Student: Which part of the DNA polymerase subunit beta from Mucilaginibacter does this nanobody cover? I have both sequences here.
Target: MLQDSPIFQSQEFINLCEVHKIKELYAFGSLAKGTATDDSDVDLIVELYETDPVFKGKLLLSLYSKLESYFKKKVDLLTFDSIKNPILEEYIGTSKQIVYARELQES
Starting binder: QVQLQESGGGLVQAGGSLRLSCAVSGISSPPSYGYWYRQAPGKQRELVAIIDSGGRTDYADSAKGRFTISRDNTKNTVYLQMDNLKPEDTAVYYCNAMALGRFYWGQGTQVTVSS

This is the structural model for those sequences.
Amino acid sequence: MLQDSPIFQSQEFINLCEVHKIKELYAFGSLAKGTATDDSDVDLIVELYETDPVFKGKLLLSLYSKLESYFKKKVDLLTFDSIKNPILEEYIGTSKQIVYARELQES
Amino acid sequence: QVQLQESGGGLVQAGGSLRLSCAVSGISSPPSYGYWYRQAPGKQRELVAIIDSGGRTDYADSAKGRFTISRDNTKNTVYLQMDNLKPEDTAVYYCNAMALGRFYWGQGTQVTVSS
């Protein structure tokens, strides 16, 4: 399971998710399929507890910056409501793996 | 290739106005979010204003009532109208936009407010 790899179990990563009030974070694309290389982007899709669109936008910018710093790679950071392309939607659905869930941390 | 180009900065007397523009090119859809930040010498960068895809806005306390962020989705452009400018507004102003899962920064435009 991708969630069990050290990069997603580190205290730094978990704290980053908690500070931004992440409900769920998924990897998709090459990272989730096990085909990523050192040159691959990190493709992520996030659900936040925050529902106010403006405050959500502030959290997304902060989160994006910290994720790029953490992975030392370019990050694509999507939200489910931003996906409008059916081809992309199918690709995410067939490849996505959960890498953080707030409720799993508390159990 | 996504690019952001700021314009509209310059020198203005206190009490004056400036309108900054941020043209976003290389995308087919309008940005999900538009942001204006500023950074004065020796200070940390601060958020001035944010606008979402639906046109909802918020401002830093220092900008409320004087600055207005807006967008024109037909031109993929984000604006900052700055009125009643004060010397403490002197800074480099940066636009930022979220598009296609990524955030893009402009190179900045200098705003200088003389007393």
């Amino acid at each position: 399971m991708l969630q069990d790899s050290p990069i997603f179990q580190s205290q730094e990563f978990i704290n980053l998710c908690e500070v931004h009030k992440i409900k769920e974070l998924y990897a998709f694309g090459s990272l989730a399929k096990g085909t990523a290389t050192d040159d691959s982007d990190v493709d992520l899709i996030v659900e936040l507890y925050e529902t106010d669109p403006v405050f959500k936008g502030k959290l997304l910018l902060s989160l994006y910056s910290k994720l790029e710093s953490y992975f030392k790679k370019k990050v694509d950071l999507l939200t489910f409501d931003s996906i409008k392309n059916p081809i992309l939607e199918e690709y995410i659905g067939t490849s996505k793996q959960i890498v953080y869930a707030r409720e799993l941390q508390e159990s | 290739q996504v690019q952001l180009q700021e314009s509209g900065g310059g020198l203005v007397q206190a009490g004056g106005s400036l309108r900054l523009s941020c043209a976003v090119s290389g995308i087919s859809s309008p940005p999900s979010y538009g942001y204006w930040y500023r950074q004065a010498p020796g200070k940390q960068r601060e958020l001035v204003a944010i606008i979402d895809s639906g046109g909802r806005t918020d401002y830093a306390d220092s900008a409320k009532g004087r600055f207005t962020i807006s967008r024109d989705n037909t031109k993929n452009t984000v604006y900052l109208q700055m009125d009643n400018l004060k010397p403490e507004d002197t800074a480099v102003y940066y636009c930022n936009a979220m598009a296609l899962g990524r955030f893009y920064w402009g190179q900045g435009t200098q705003v200088t407010v003389s007393s």

Tutor: It covers a patch built from the target's helix residues P53 to Y64, the neighbouring strand V75 to L78, and nearby loop residues such as D41, K74 and T79. The patch is mixed: greasy at L60 and L61, basic at K56, K58 and K74, acidic at D41 and D76. The binder meets it with its three CDR loops and a little framework. Numbers simply count along each chain, not by an antibody scheme. Structures and binding effects alike are computed, not measured, so experiments could disagree.

Student: First trial. Say we engineer D to E at position 58, in CDR2, into the binder. Gain, loss, or no real change in binding?

Tutor: No real change, by prediction, so the working design stays as it was. The binder's D58 rests on the target's V54 and forms a salt bridge with its K58. E58 keeps the V54 contact but not the bridge, and R102 elsewhere loses its contact with Y64. Perhaps keeping the negative charge near K58 is enough.

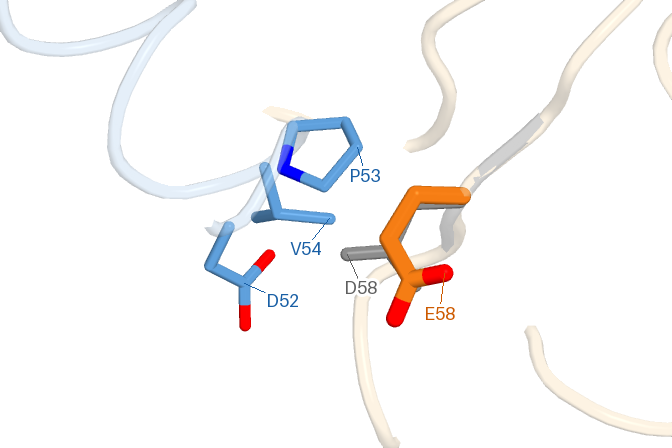
D to E at position 58, near the target's P53 and V54, with the old side chain gray, the new one orange and the target's residues blue. Each close-up shows one of several predicted models, with close polar atoms joined by dashes; the text follows the consensus of the predictions, so the two can differ.

Student: In a hypothetical where the working design acquires G to N at position 54 and R to Y at position 56, both in CDR2, which direction would binding move?

Tutor: Probably nowhere; it is predicted to stay flat, and neither substitution is kept. Position 54 has no steady contact with the target before or after. R56 leans on P53, while Y56 only grazes V54. That suggests the contact at 56 counts for little here.

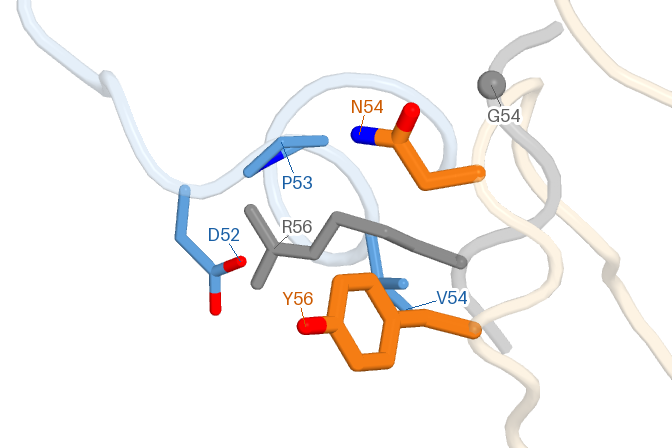
R to Y at position 56 and G to N at position 54, near the target's P53 and V54.

Student: Does D to E at position 52, also in CDR2, compromise binding relative to the working design?

Tutor: No, it is expected to match it, and the working design is unchanged. D52 just brushes P53 and V54; the longer E52 settles against P53. R102 loses its contact with Y64, though, and the small gain and small loss may cancel.

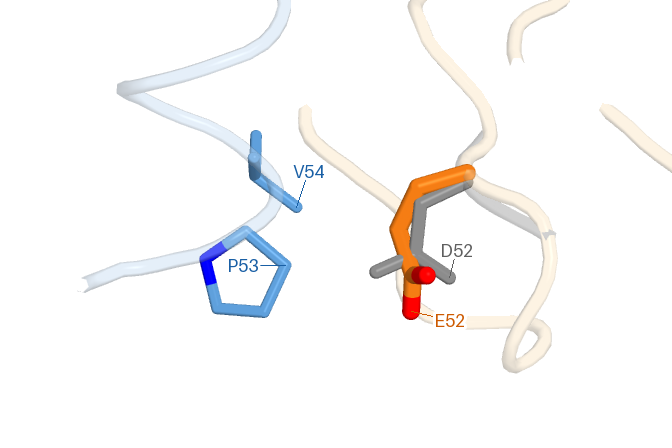
D to E at position 52, near the target's P53 and V54.

Student: Say we engineer M to Y at position 98, in CDR3. Gain, loss, or no real change?

Tutor: A gain, and a plain one, in the predictions. Y98 joins the working design. M98 sits against L60; Y98 keeps that contact and adds hydrogen bonds to the backbone of L77 and T79. Tyrosine is both aromatic and polar, which probably suits a spot where a leucine lies beside exposed backbone. There are costs elsewhere, including R102's salt bridge with D41, but they don't appear to outweigh it.

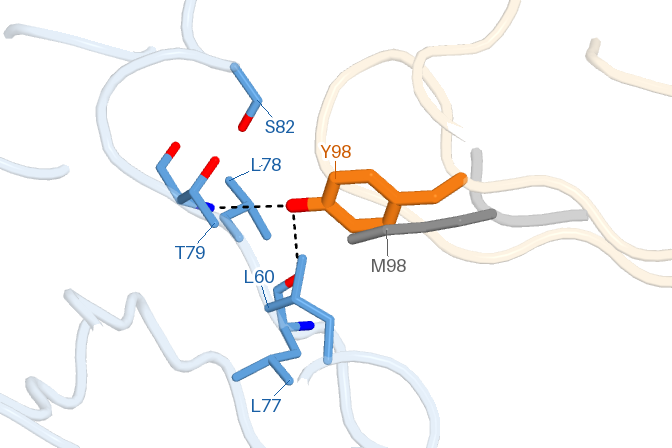
M to Y at position 98, near the target's L60, L77 and T79.

Student: If the working design acquires Y to F at position 33, in CDR1, and D to T at position 52, which way would binding move?

Tutor: Nowhere much, according to the model, so both are left out. Y33 hydrogen-bonds to the backbone of P53 and G57 and rests on both residues. F33 has no hydroxyl, so it loses those bonds and keeps only the G57 contact. T52 touches P53 and V54 just as D52 did. The aromatic ring at 33 may matter more than its hydroxyl, though a benefit from T52 could be hiding a cost.

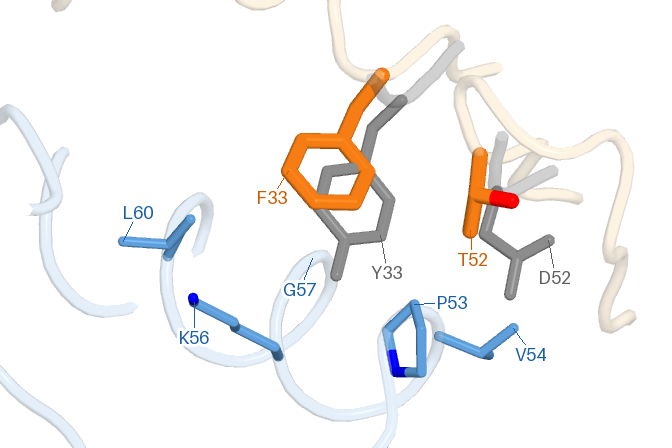
Y to F at position 33 and D to T at position 52, near the target's P53, V54 and G57.

Student: Does I to K at position 50, in CDR2, compromise binding relative to the working design?

Tutor: Yes, it is predicted to compromise it badly, and I50 stays. I50 lies against G57 and K58 of the target. With K50, the model can't settle on how the binder sits. The likely reason is charge: a lysine here would face the target's own K58.

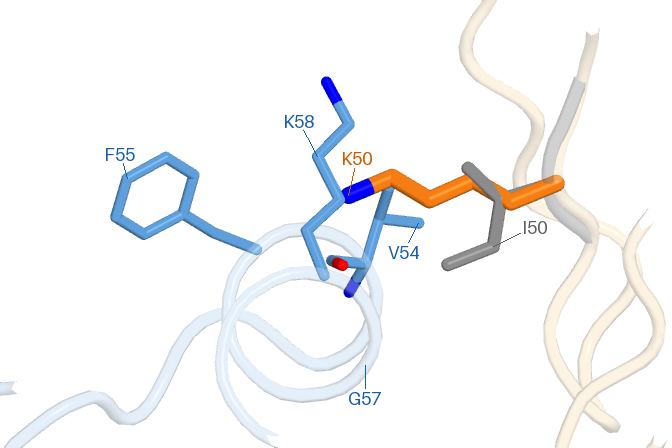
I to K at position 50, laid onto the earlier design's pose, near the target's G57 and K58.

Student: Say we engineer four substitutions at once: R to L at position 56, D to T at 58, Y to S at 98 and G to S at 101. Gain, loss, or no real change?

Tutor: A loss, and a large one, by prediction; none is adopted. The working design has salt bridges from R56 to the target's D52 and from D58 to K58, plus Y98's contacts with L60, L77 and T79. G101 only skims L77, L78 and S82. The variant has no dependable placement. Removing two charges and an aromatic ring could well explain that, but the trial can't say which change matters most.

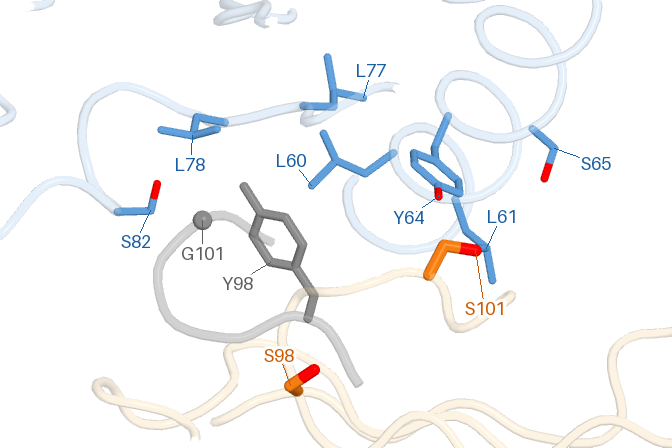
Y to S at position 98 and G to S at position 101, laid onto the earlier design's pose, near the target's L60, L77 and L78.

Student: In a hypothetical where the working design acquires R to D at position 102, in CDR3, which direction would binding move?

Tutor: Downward, most likely, and steeply in the predictions. R102 is retained. It forms a salt bridge with the target's D76. D102 would put a negative charge where a positive one was, so repulsion from D76 is the probable cause. The model finds no reliable arrangement for this variant.

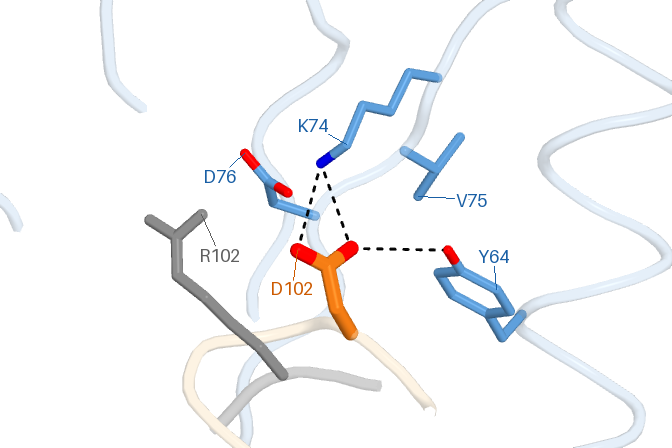
R to D at position 102, near the target's K74 and D76.

Student: Does Y to P at position 35, in CDR1, compromise binding relative to the working design?

Tutor: Yes, severely, the model expects, so Y35 stays. Y35 hydrogen-bonds to the backbone of G57 and lies against G57 and L61. Proline has neither the ring nor the hydroxyl, which probably accounts for the drop. Here too, the predicted placement can't be trusted.

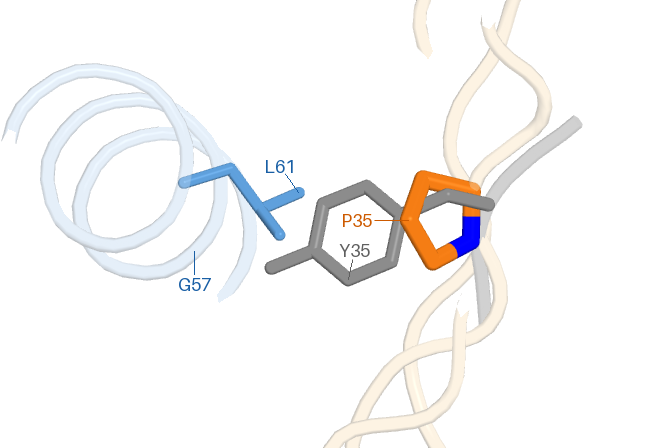
Y to P at position 35, near the target's G57 and L61.

Student: Say we engineer Y to E at position 35 together with G to Y at position 101. Gain, loss, or no real change?

Tutor: A plain loss, as modelled, and both are dropped. E35 merely grazes G57 and L61. Y101, by contrast, gains a backbone-to-backbone hydrogen bond with L77 and contacts with L78, S82 and L88. Those additions don't rescue the design. A charged side chain beside L61 is a plausible culprit, but Y98 also loses its contact with L60, and the two substitutions aren't separated.

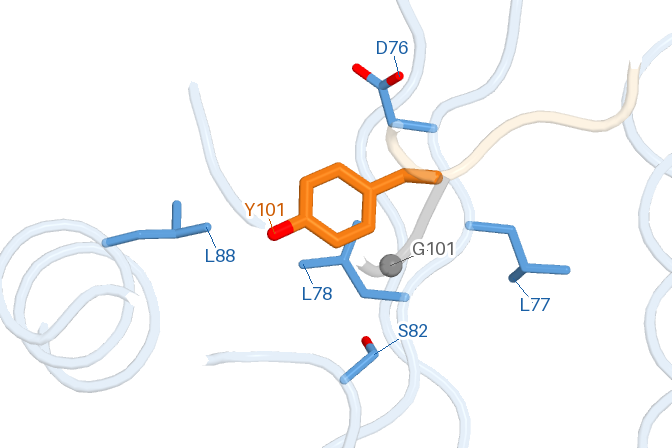
G to Y at position 101, near the target's L77, L78, S82 and L88.

Student: If the working design acquires Y to R at position 33, I to T at 50, L to D at 100 and G to I at 101, where does binding go?

Tutor: Sharply downward, by prediction, and all four are rejected. Y33 and I50 hold P53, G57 and K58, whereas L100 and G101 make only glancing contact. The variant has no believable pose. R33 would bring positive charge towards a stretch containing K56 and K58, which may contribute, but no single change can be blamed.

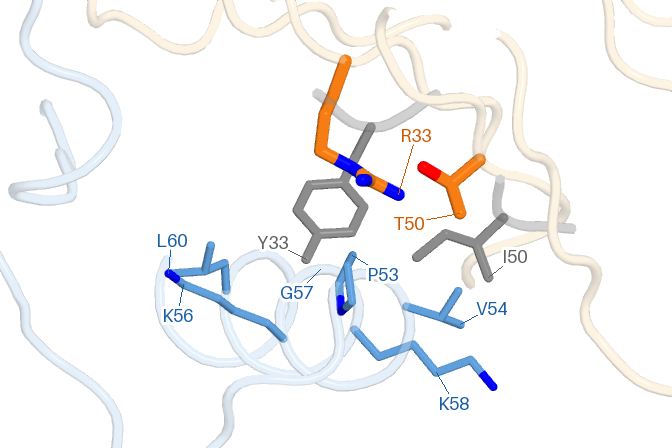
Y to R at position 33 and I to T at position 50, near the target's P53, G57 and K58.

Student: Do S to Q at position 32, in CDR1, and F to S at position 103, in CDR3, compromise binding relative to the working design?

Tutor: No, they are predicted to improve it greatly, and both are carried forward. S32 has no steady contact; Q32 hydrogen-bonds to the target's T79. F103 touches L60, L61 and Y64, while S103 keeps only Y64. Elsewhere, Y33 reaches L60, L47 reaches K58 and I50 reaches V54. Q32's longer polar side chain may help, but the contacts don't show why giving up F103 would, and the pair can't be credited separately.

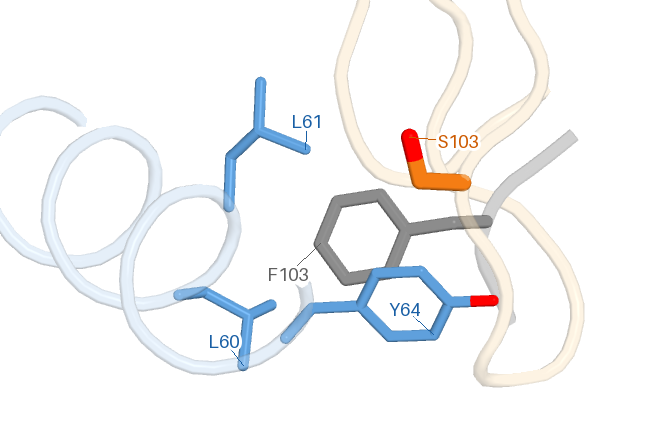
F to S at position 103, near the target's L60, L61 and Y64.

Student: Say we engineer Y to F at position 35, T to Y at 57, N to K at 96 and S to L at 103. Gain, loss, or no real change?

Tutor: A large loss in the predictions, so the working design is untouched. F35 keeps L61 but loses the hydrogen bond to G57. K96 gives up N96's contact with L61. Y57 grazes V54 as T57 did, and L103 adds L61 to its contact with Y64. Losing the hydroxyl at 35 and placing a charge near L61 both look harmful, though they arrive together.

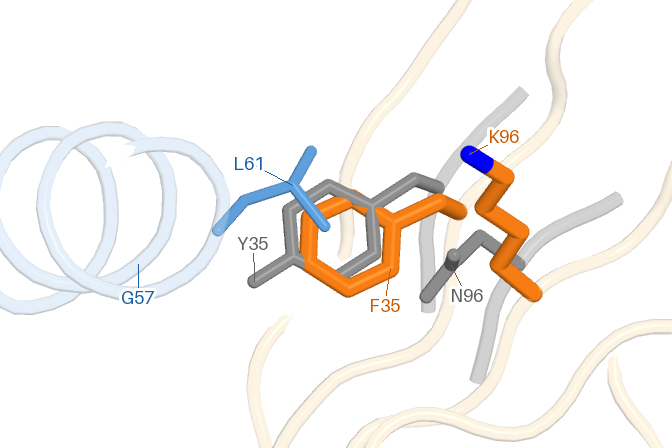
Y to F at position 35 and N to K at position 96, near the target's G57 and L61.

Student: If the working design acquires Y to M at position 33, Y to S at 35, N to V at 96 and R to I at 102, which direction would binding move?

Tutor: Far downward, the model predicts, and none is kept. Together these residues contact P53, G57, L60 and L61, and R102 now bridges both D41 and D76. The variant has no credible placement. Isoleucine can't answer those acids with a charge, which is one likely cause among several.

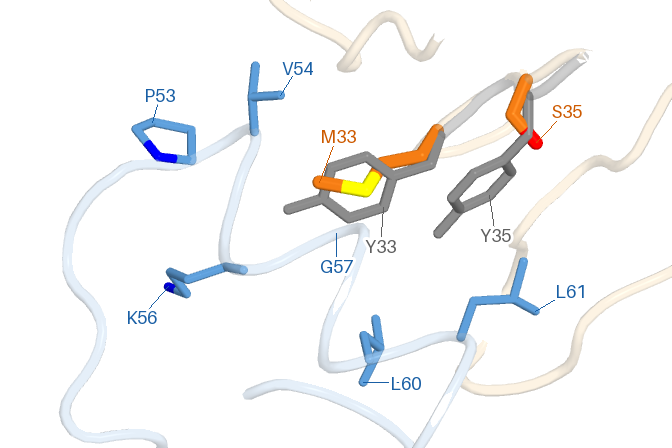
Y to M at position 33 and Y to S at position 35, laid onto the earlier design's pose, near the target's P53, G57 and L61.

Student: Do G to N at position 54, R to N at 56, T to H at 57 and A to Y at 99 compromise binding relative to the working design?

Tutor: No, together they are a plain improvement by prediction, and all four join the working design. The contacts don't explain it. R56 loses its salt bridge with the target's D52, and N56 only skims P53 and V54. H57 brushes V54 as T57 did, while positions 54 and 99 have no steady contact before or after. No one substitution earns the credit.

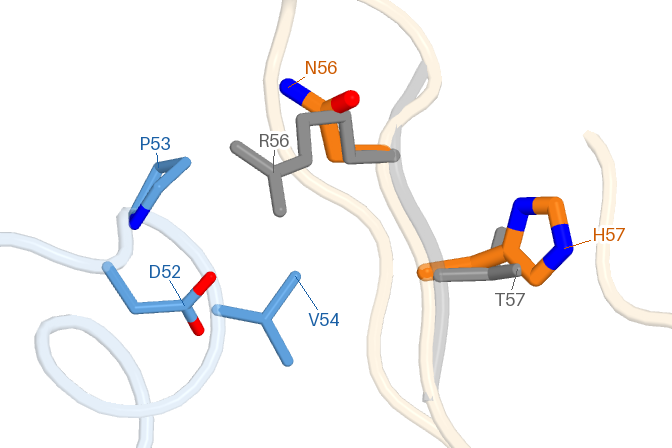
R to N at position 56 and T to H at position 57, near the target's P53 and V54.

Student: Say we engineer Y to L at position 33 and N to H at position 96. Gain, loss, or no real change?

Tutor: A loss, predicted to be large, so Y33 and N96 remain. Y33 bonds to the backbone of P53 and G57 and lies on G57 and L60; N96 sits against L61. The variant can't be placed with any certainty. Leucine is greasy but has neither ring nor hydroxyl, a possible reason, though H96 may share the blame.

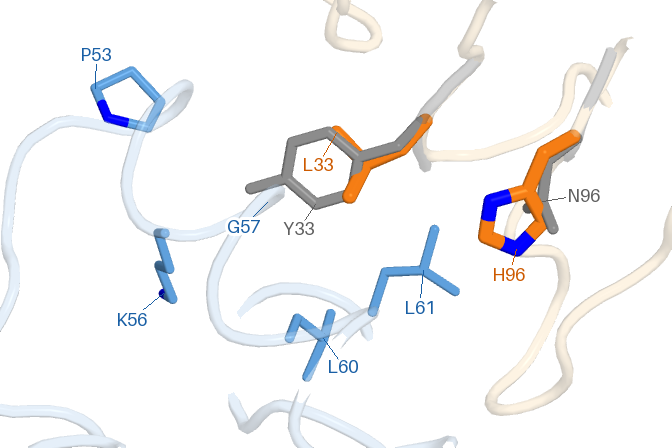
Y to L at position 33 and N to H at position 96, laid onto the earlier design's pose, near the target's P53, G57 and L61.

Student: If the working design acquires Y to H at position 35 and H to R at position 57, which way does binding move?

Tutor: Steeply downward, most likely, and neither is adopted. H35 loses the bond to G57 and only grazes L61, while R57 brushes V54 much as H57 did. Y33 also loses L60, and N96 loses L61. The weakened contact at 35 is the likelier cause, though the pair isn't separated.

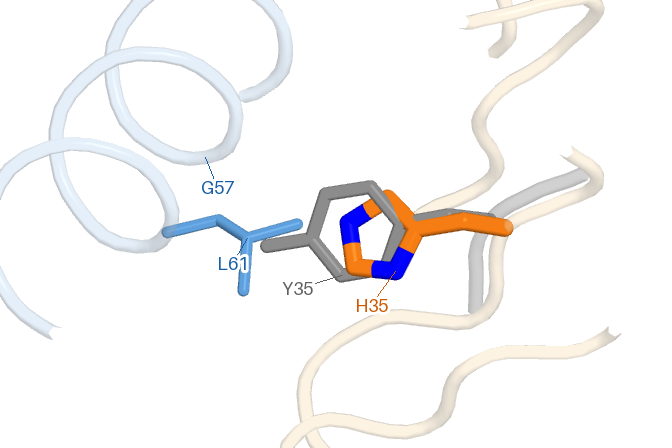
Y to H at position 35, near the target's G57 and L61.

Student: So which design comes out best overall?

Tutor: The one carrying Q32, N54, N56, H57, Y98, Y99 and S103. It is predicted to bind far better than the starting binder, with a confidently modelled interface.
Best design: QVQLQESGGGLVQAGGSLRLSCAVSGISSPPQYGYWYRQAPGKQRELVAIIDSNGNHDYADSAKGRFTISRDNTKNTVYLQMDNLKPEDTAVYYCNAYYLGRSYWGQGTQVTVSS

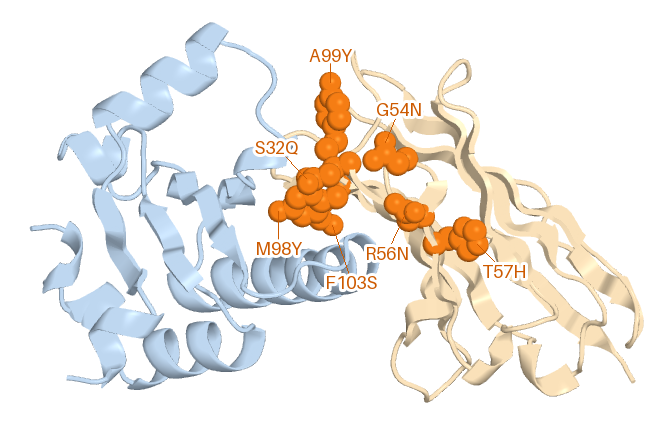
The whole complex, target pale blue and binder pale orange, with the side chains that differ from the start as orange spheres.

Student: What does this target want from a binder, then?

Tutor: The predictions favor tyrosine at 35, for G57 and L61: proline alone is ruinous, and E, F, S and H all appear in losing combinations. At 33 they favor an aromatic residue; F passes alongside T52, while R, M and L appear only in failures. Position 50 wants a greasy side chain against G57 and K58, and lysine is the one to avoid. Position 102 wants arginine's positive charge for D41 and D76, never an acid. Y98 suits L60 and the L77 backbone better than methionine does.

Student: And the less certain positions?

Tutor: An acid at 58 suits the target's K58, and D or E will do. N96 looks worth keeping beside L61, since K, V and H all sit in failed sets, though never alone. G101 is similar: its replacements fail only in company. Q32 and S103 are favored as a pair, and the changes at 54, 56, 57 and 99 as a group, without a clear contact-based reason. Positions 52 and 56 seem tolerant, so they are gentler places to explore.